# Reading a minibinder interface on ribonuclease VapC

The surface this binder covers on the bacterial ribonuclease VapC is mostly helical, with hydrophobic side chains lying among polar and charged ones. The binder, an 80-residue miniprotein, meets it with helices 1 and 3. All structures and binding effects described here come from computation rather than experiment.

Target sequence: MNGDFIWDTNIVIALFKNDEKVISKLKKANQICLPSIVLGELYYGANNSIKKVENTLKINTLANVVNVLHCDKETASFYGAIKYNLKKAGTPIPENDIWIAAVAMQKGLTLVSRDRHFESIPGLSLESW

Starting binder: SPMSARKGLISKLIIAIAQGDIPKAKKLLRKLIKALSDAADADDDDDDDDDDDSGSAASALKKYKSLLKLFDELEKSRRR

At the outset, binder helix 1 lies across target Leu15, Phe16, Ile23, Leu26, Leu62 and Val65, while helix 3 rests on target Leu57, Thr61 and Asn64. Each variant carries one substitution in the binder and is compared with the working design, meaning the best so far.

## The core of the patch

Is I15H likely to hurt the interaction with the target? Yes, it is predicted to. In helix 1, Ile15 packs against target Ile23, Leu26 and Lys27. Histidine gains a hydrogen bond to target Asn18 but keeps only Ile23 of those three, so the polar contact probably does not repay the lost packing.

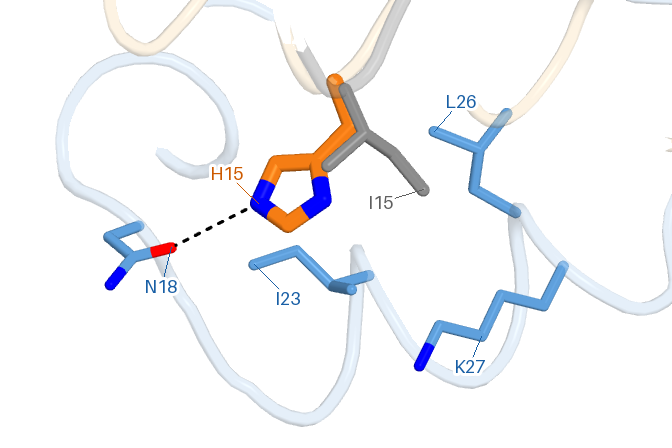
I15H near target Asn18, Ile23, Leu26 and Lys27, with the old side chain gray, the new one orange and target residues blue. In every panel, a dashed line is a polar contact in that particular model; the text counts only contacts that most of the models share.

Which way does affinity move with A18V? Downward, in the prediction. Ala18 of helix 1 sits against target Leu15 and Phe16 and makes a backbone hydrogen bond to target Lys58. Valine keeps the packing but loses the bond, and binder Ile17 and Phe71 each lose a contact. The extra bulk may shift how the helix sits.

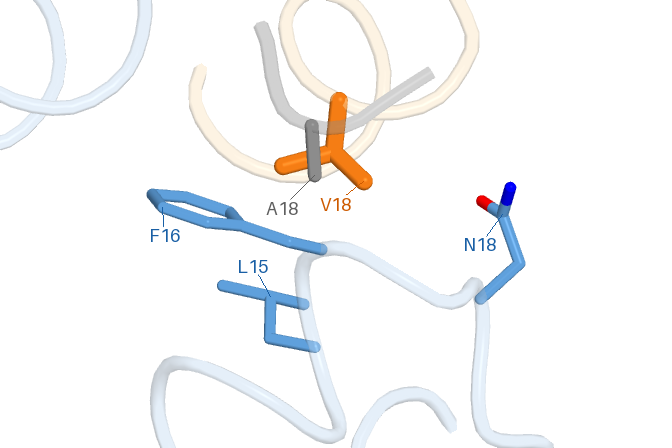
A18V beside target Leu15, Phe16 and Asn18.

How does L67R rate as a change to binding? It is expected to be very harmful. Leu67, in helix 3, lies on target Thr61 and Asn64, whereas arginine only grazes Asn64. A long, charged side chain seems a poor replacement for a compact hydrophobic one here.

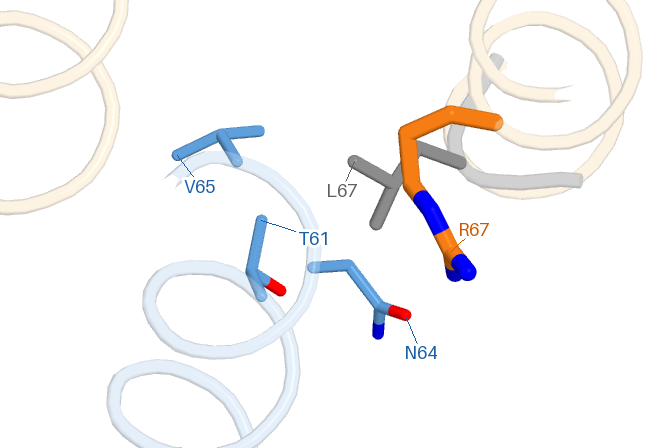
L67R with target Thr61, Asn64 and Val65.

Does I17S weaken or strengthen the association? It strengthens it in the model. Ile17 of helix 1 packs on target Thr61 and Val65. Serine gives up Val65 but stays against Thr61 and hydrogen-bonds to it, as two hydroxyl-bearing residues readily can. Binder Ile10 and Ile14 now reach Val65, and Leu13 moves from Val65 to Thr61, although Ile14 and Phe71 each lose a contact. The new bond and the repacking may both contribute. I17S enters the working design.

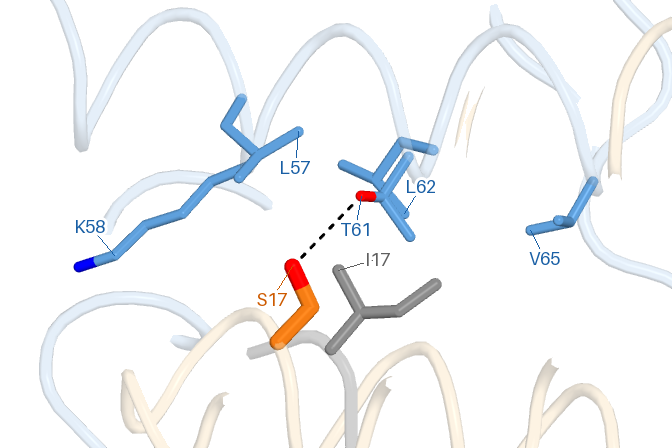
I17S among target Leu57, Lys58, Thr61, Leu62 and Val65.

## Around target Thr61 and its neighbors

Does the K63L variant bind more tightly than the working design? No, its predicted binding is weaker. In helix 3, both lysine and leucine touch target Asn64, and leucine adds a backbone hydrogen bond to it. Farther off, binder Gln19 loses its bond to target Asn18, and binder Leu74 leaves target Glu54. The local contacts do not explain the decline.

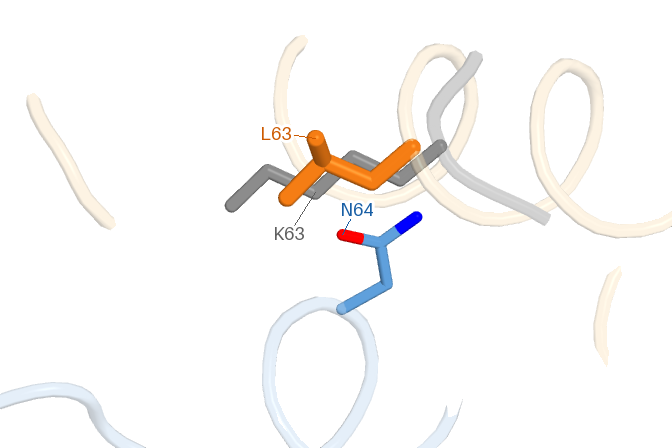
K63L next to target Asn64.

With Ser17 in place, is A18V likely to hurt the interaction? Yes, and the computed loss is large. Valine again keeps target Leu15 and Phe16 while losing the backbone bond to Lys58. This time binder Leu13, Leu67 and Phe71 lose contacts with target Thr61, Asn60 and Leu57, respectively, suggesting a disturbance that reaches both helices.

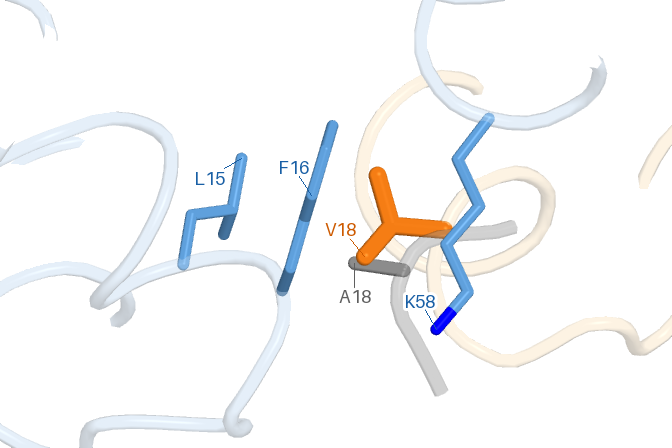
A18V with target Leu15, Phe16 and Lys58.

In which direction does L13V move affinity? The model says down. Leu13 of helix 1 packs on target Thr61, but the shorter valine only brushes Thr61 and Val65. Binder Ser11 gains a contact while Gln19 and Leu67 each lose one. Valine may simply lack the reach.

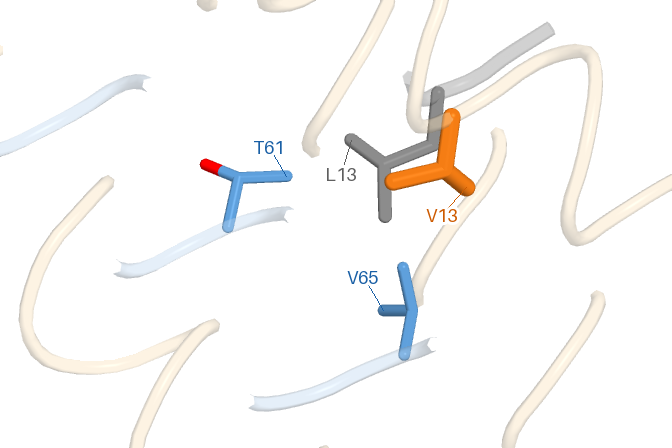
L13V facing target Thr61 and Val65.

How should L13I be rated? Harmful, by prediction. Isoleucine is as large as leucine, yet it too makes only glancing contact with target Thr61 and Val65. Both isoleucine and valine branch right next to the backbone, so shape probably matters here as well as size.

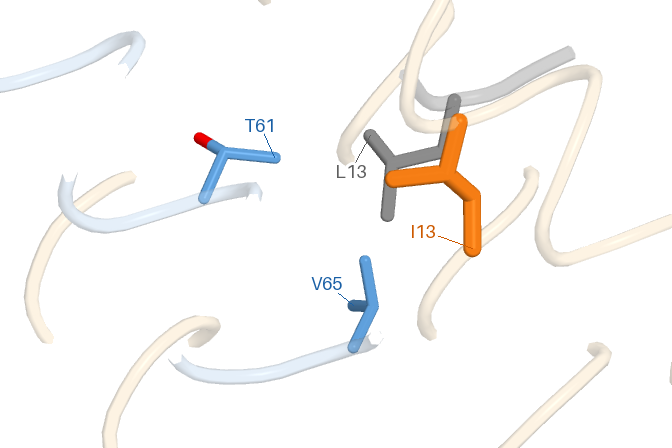
L13I facing target Thr61 and Val65.

Does A18P strengthen or weaken the association? It is predicted to weaken it greatly. Alanine is seated on target Leu15 and Phe16 and bonded to Lys58, but with proline no reliable bound arrangement emerges. Proline lacks the amide hydrogen used in helical hydrogen bonding, so it may distort helix 1.

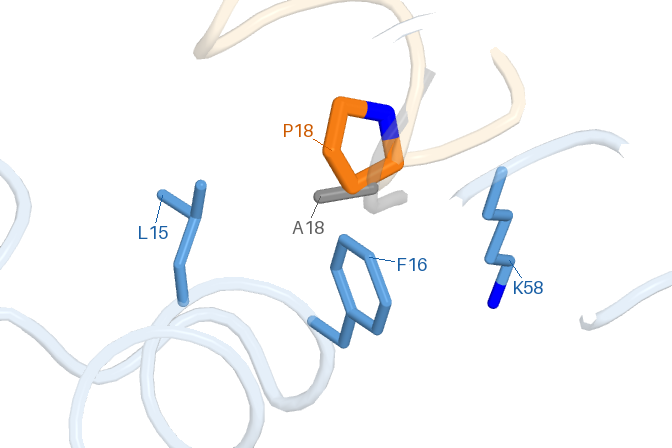
A18P with target Leu15, Phe16 and Lys58.

Is the S17R variant a tighter binder than the working design? No, it is modelled as weaker. Arginine forms a salt bridge with target Glu54 and packs on Lys58 and Thr61, but serine's hydrogen bond to Thr61 is gone, as is binder Leu13's contact there. Since isoleucine also trails serine, this spot appears to suit a small polar residue.

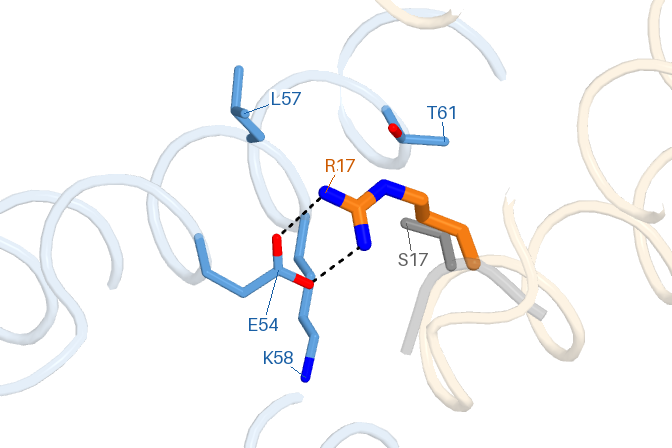
S17R near target Glu54, Leu57, Lys58 and Thr61.

## Along binder helix 3 and across to helix 1

Should Y64S be expected to hurt the interaction? Yes, the model says so. Binder Tyr64 packs on target Val65. Serine hydrogen-bonds to target Asn64 instead, and binder Lys63 loses its hold on that asparagine. Covering the valine with a ring seems worth more than this bond.

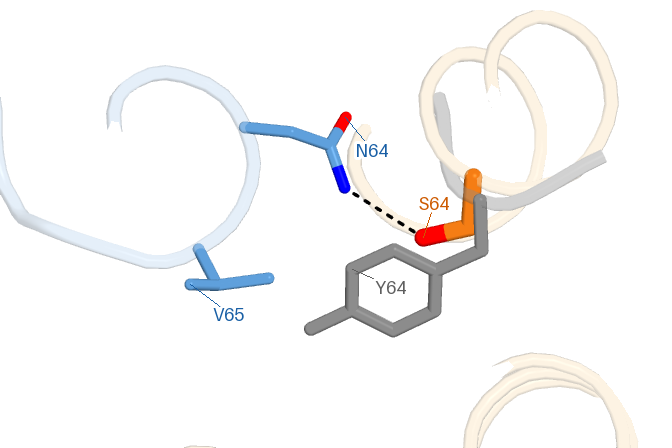
Y64S beside target Asn64 and Val65.

Where does affinity go with L67S? Sharply downward, according to the prediction. Leucine now spans target Asn60, Thr61 and Asn64, while serine offers just a hydrogen bond to Asn64. Binder Ser17 also loses its bond to Thr61. As with arginine, the loss of leucine's close hydrophobic fit is a plausible cause.

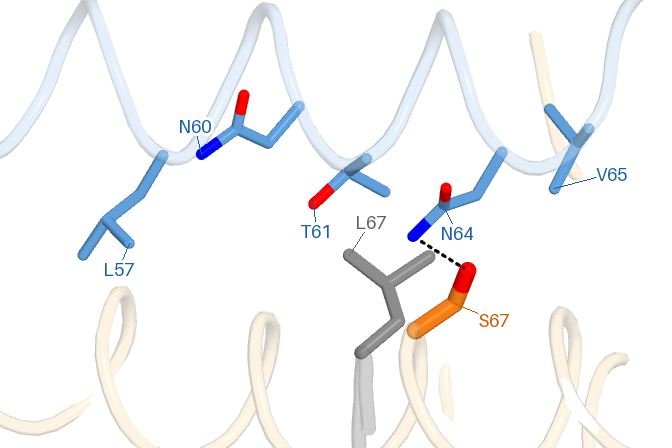
L67S with target Leu57, Asn60, Thr61, Asn64 and Val65.

How does L74Y rate for binding? Beneficial, in the model. Leu74, farther along helix 3, packs on target Glu54 and Leu57. Tyrosine keeps both and extends to Val53, while binder Leu70 shifts from target Leu57 to Asn60, which Leu67 leaves. The larger ring probably helps by covering more hydrophobic surface. L74Y joins I17S in the working design.

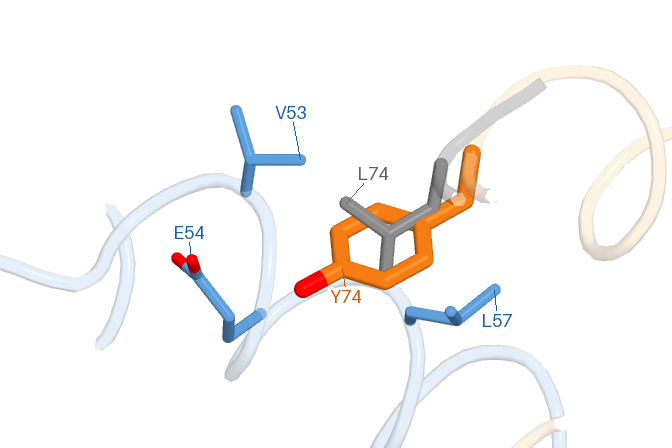
L74Y against target Val53, Glu54 and Leu57.

On this background, does A18V weaken or strengthen the association? Neither, as computed. Valine once more retains target Leu15 and Phe16 and drops the Lys58 bond, but the only other loss is binder Leu13's contact with Thr61. Helix 3 keeps its contacts, perhaps steadied by Tyr74. A substitution's cost can depend on the rest of the design. Ala18 stays.

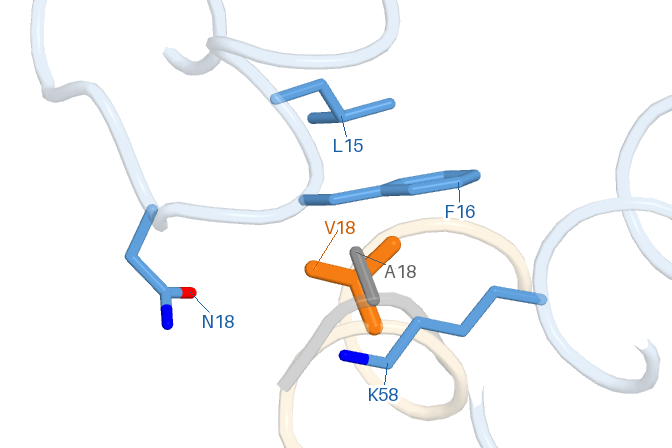
A18V near target Leu15, Phe16, Asn18 and Lys58.

Does F71Y bind more tightly than the working design? No, predicted binding is essentially unchanged. Either ring packs from helix 3 onto target Leu57, and tyrosine's hydroxyl adds a hydrogen bond to Thr61. Binder Gln19 meanwhile loses its bond to target Asn18, which may offset the gain. Phe71 is retained.

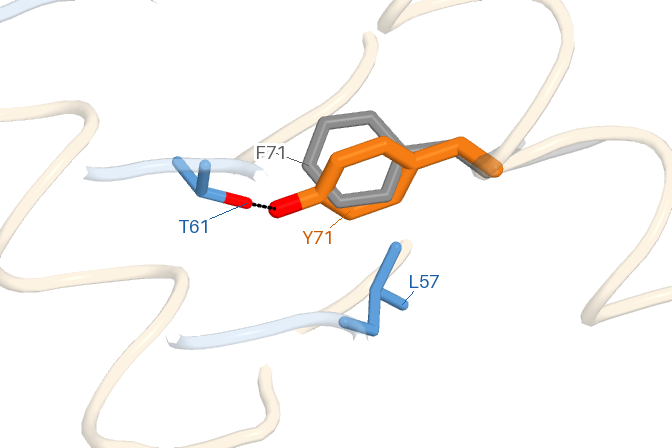
F71Y with target Leu57 and Thr61.

## The rim and middle of the contact surface

Is A57E likely to hurt the interaction? No, binding is expected to stay about the same. At this position in binder helix 3, neither alanine nor glutamate makes lasting contact with the target, so the added charge probably has little to act on. Ala57 remains.

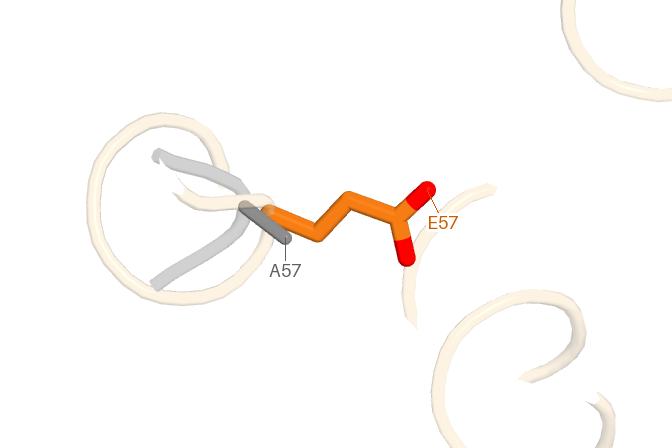
A57E, with no target residue close enough to be drawn.

Which way does Q19K shift affinity? It hardly moves in the model. Gln19 of helix 1 hydrogen-bonds to target Asn18, whereas lysine only skims Asn18 and Ile23. That bond evidently counts for little alone, which also weakens it as an explanation for earlier variants. Gln19 is kept.

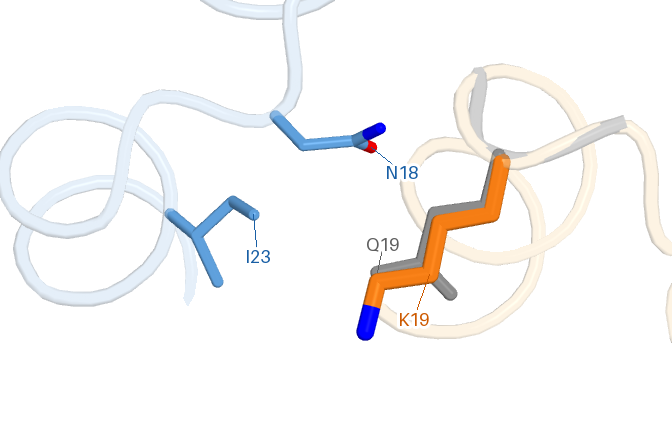
Q19K near target Asn18 and Ile23.

How does L67E rate? Harmful, according to the prediction. Leucine packs on target Thr61 and Asn64. Glutamate packs on Asn60 and Thr61 and hydrogen-bonds to Asn64 and to Thr61, including its backbone, while binder Lys7 and Leu70 lose contacts. The new bonds may not repay the cost of taking a charged group out of water. All three polar replacements trail leucine.

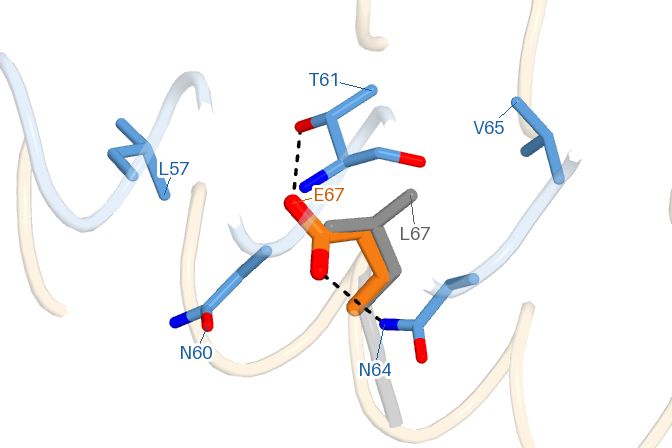
L67E among target Leu57, Asn60, Thr61, Asn64 and Val65.

Does K7S strengthen or weaken the association? It is predicted to do neither. Lys7, early in helix 1, rests on target Asn30 in a loop. Serine hydrogen-bonds to that residue's backbone instead, and binder Ser11 gains packing and a backbone bond with target Leu26. These edge contacts seem interchangeable, and Lys7 stays.

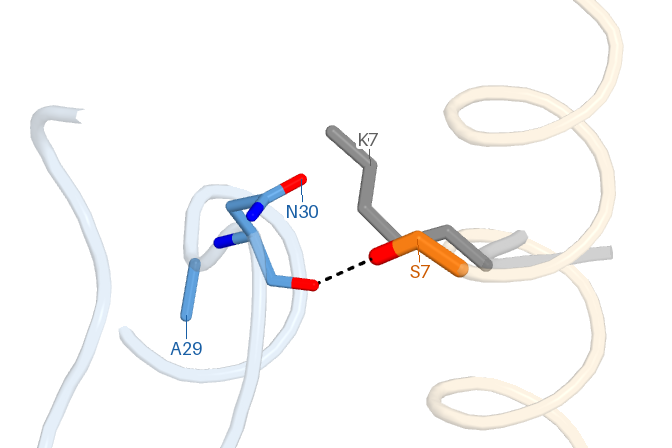
K7S beside target Ala29 and Asn30.

## The resulting complex

The best design overall is I17S+L74Y. It is predicted to bind far better than the starting design, and its interface is modelled with confidence.

Final binder: SPMSARKGLISKLIIASAQGDIPKAKKLLRKLIKALSDAADADDDDDDDDDDDSGSAASALKKYKSLLKLFDEYEKSRRR

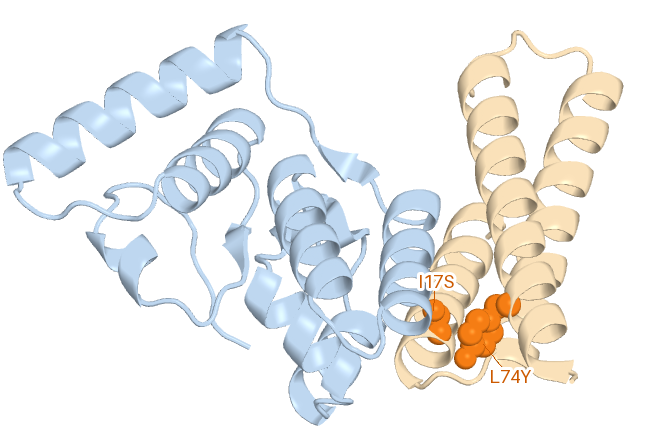
The whole final complex, with the target pale blue, the binder pale orange and the side chains that differ from the start as orange spheres.

## What this target wants from a binder

On binder helix 1, the predictions favor hydrophobic packing around one small polar residue. Leu13 reaches target Thr61, Ile15 covers target Ile23, Leu26 and Lys27, and Ser17 hydrogen-bonds to Thr61. Alanine is the safest residue tried at position 18, against target Leu15 and Phe16. Binder Ile10 and Ile14 also pack in the model, though neither is varied.

On helix 3, they favor Leu67 over target Thr61 and Asn64, Tyr64 on target Val65, either phenylalanine or tyrosine at position 71, and Tyr74 across target Val53, Glu54 and Leu57. Binder positions 7, 19 and 57 tolerate the substitutions tried.

The predictions argue against polar or charged residues at binder position 67, proline at 18, valine or isoleucine at 13, arginine at 17 and leucine at 63. Valine at 18 is at best neutral. Trading a well-packed hydrophobic side chain for a hydrogen bond usually lowers predicted binding on this surface, with Ser17 the exception, where neighboring residues take over the packing it gives up.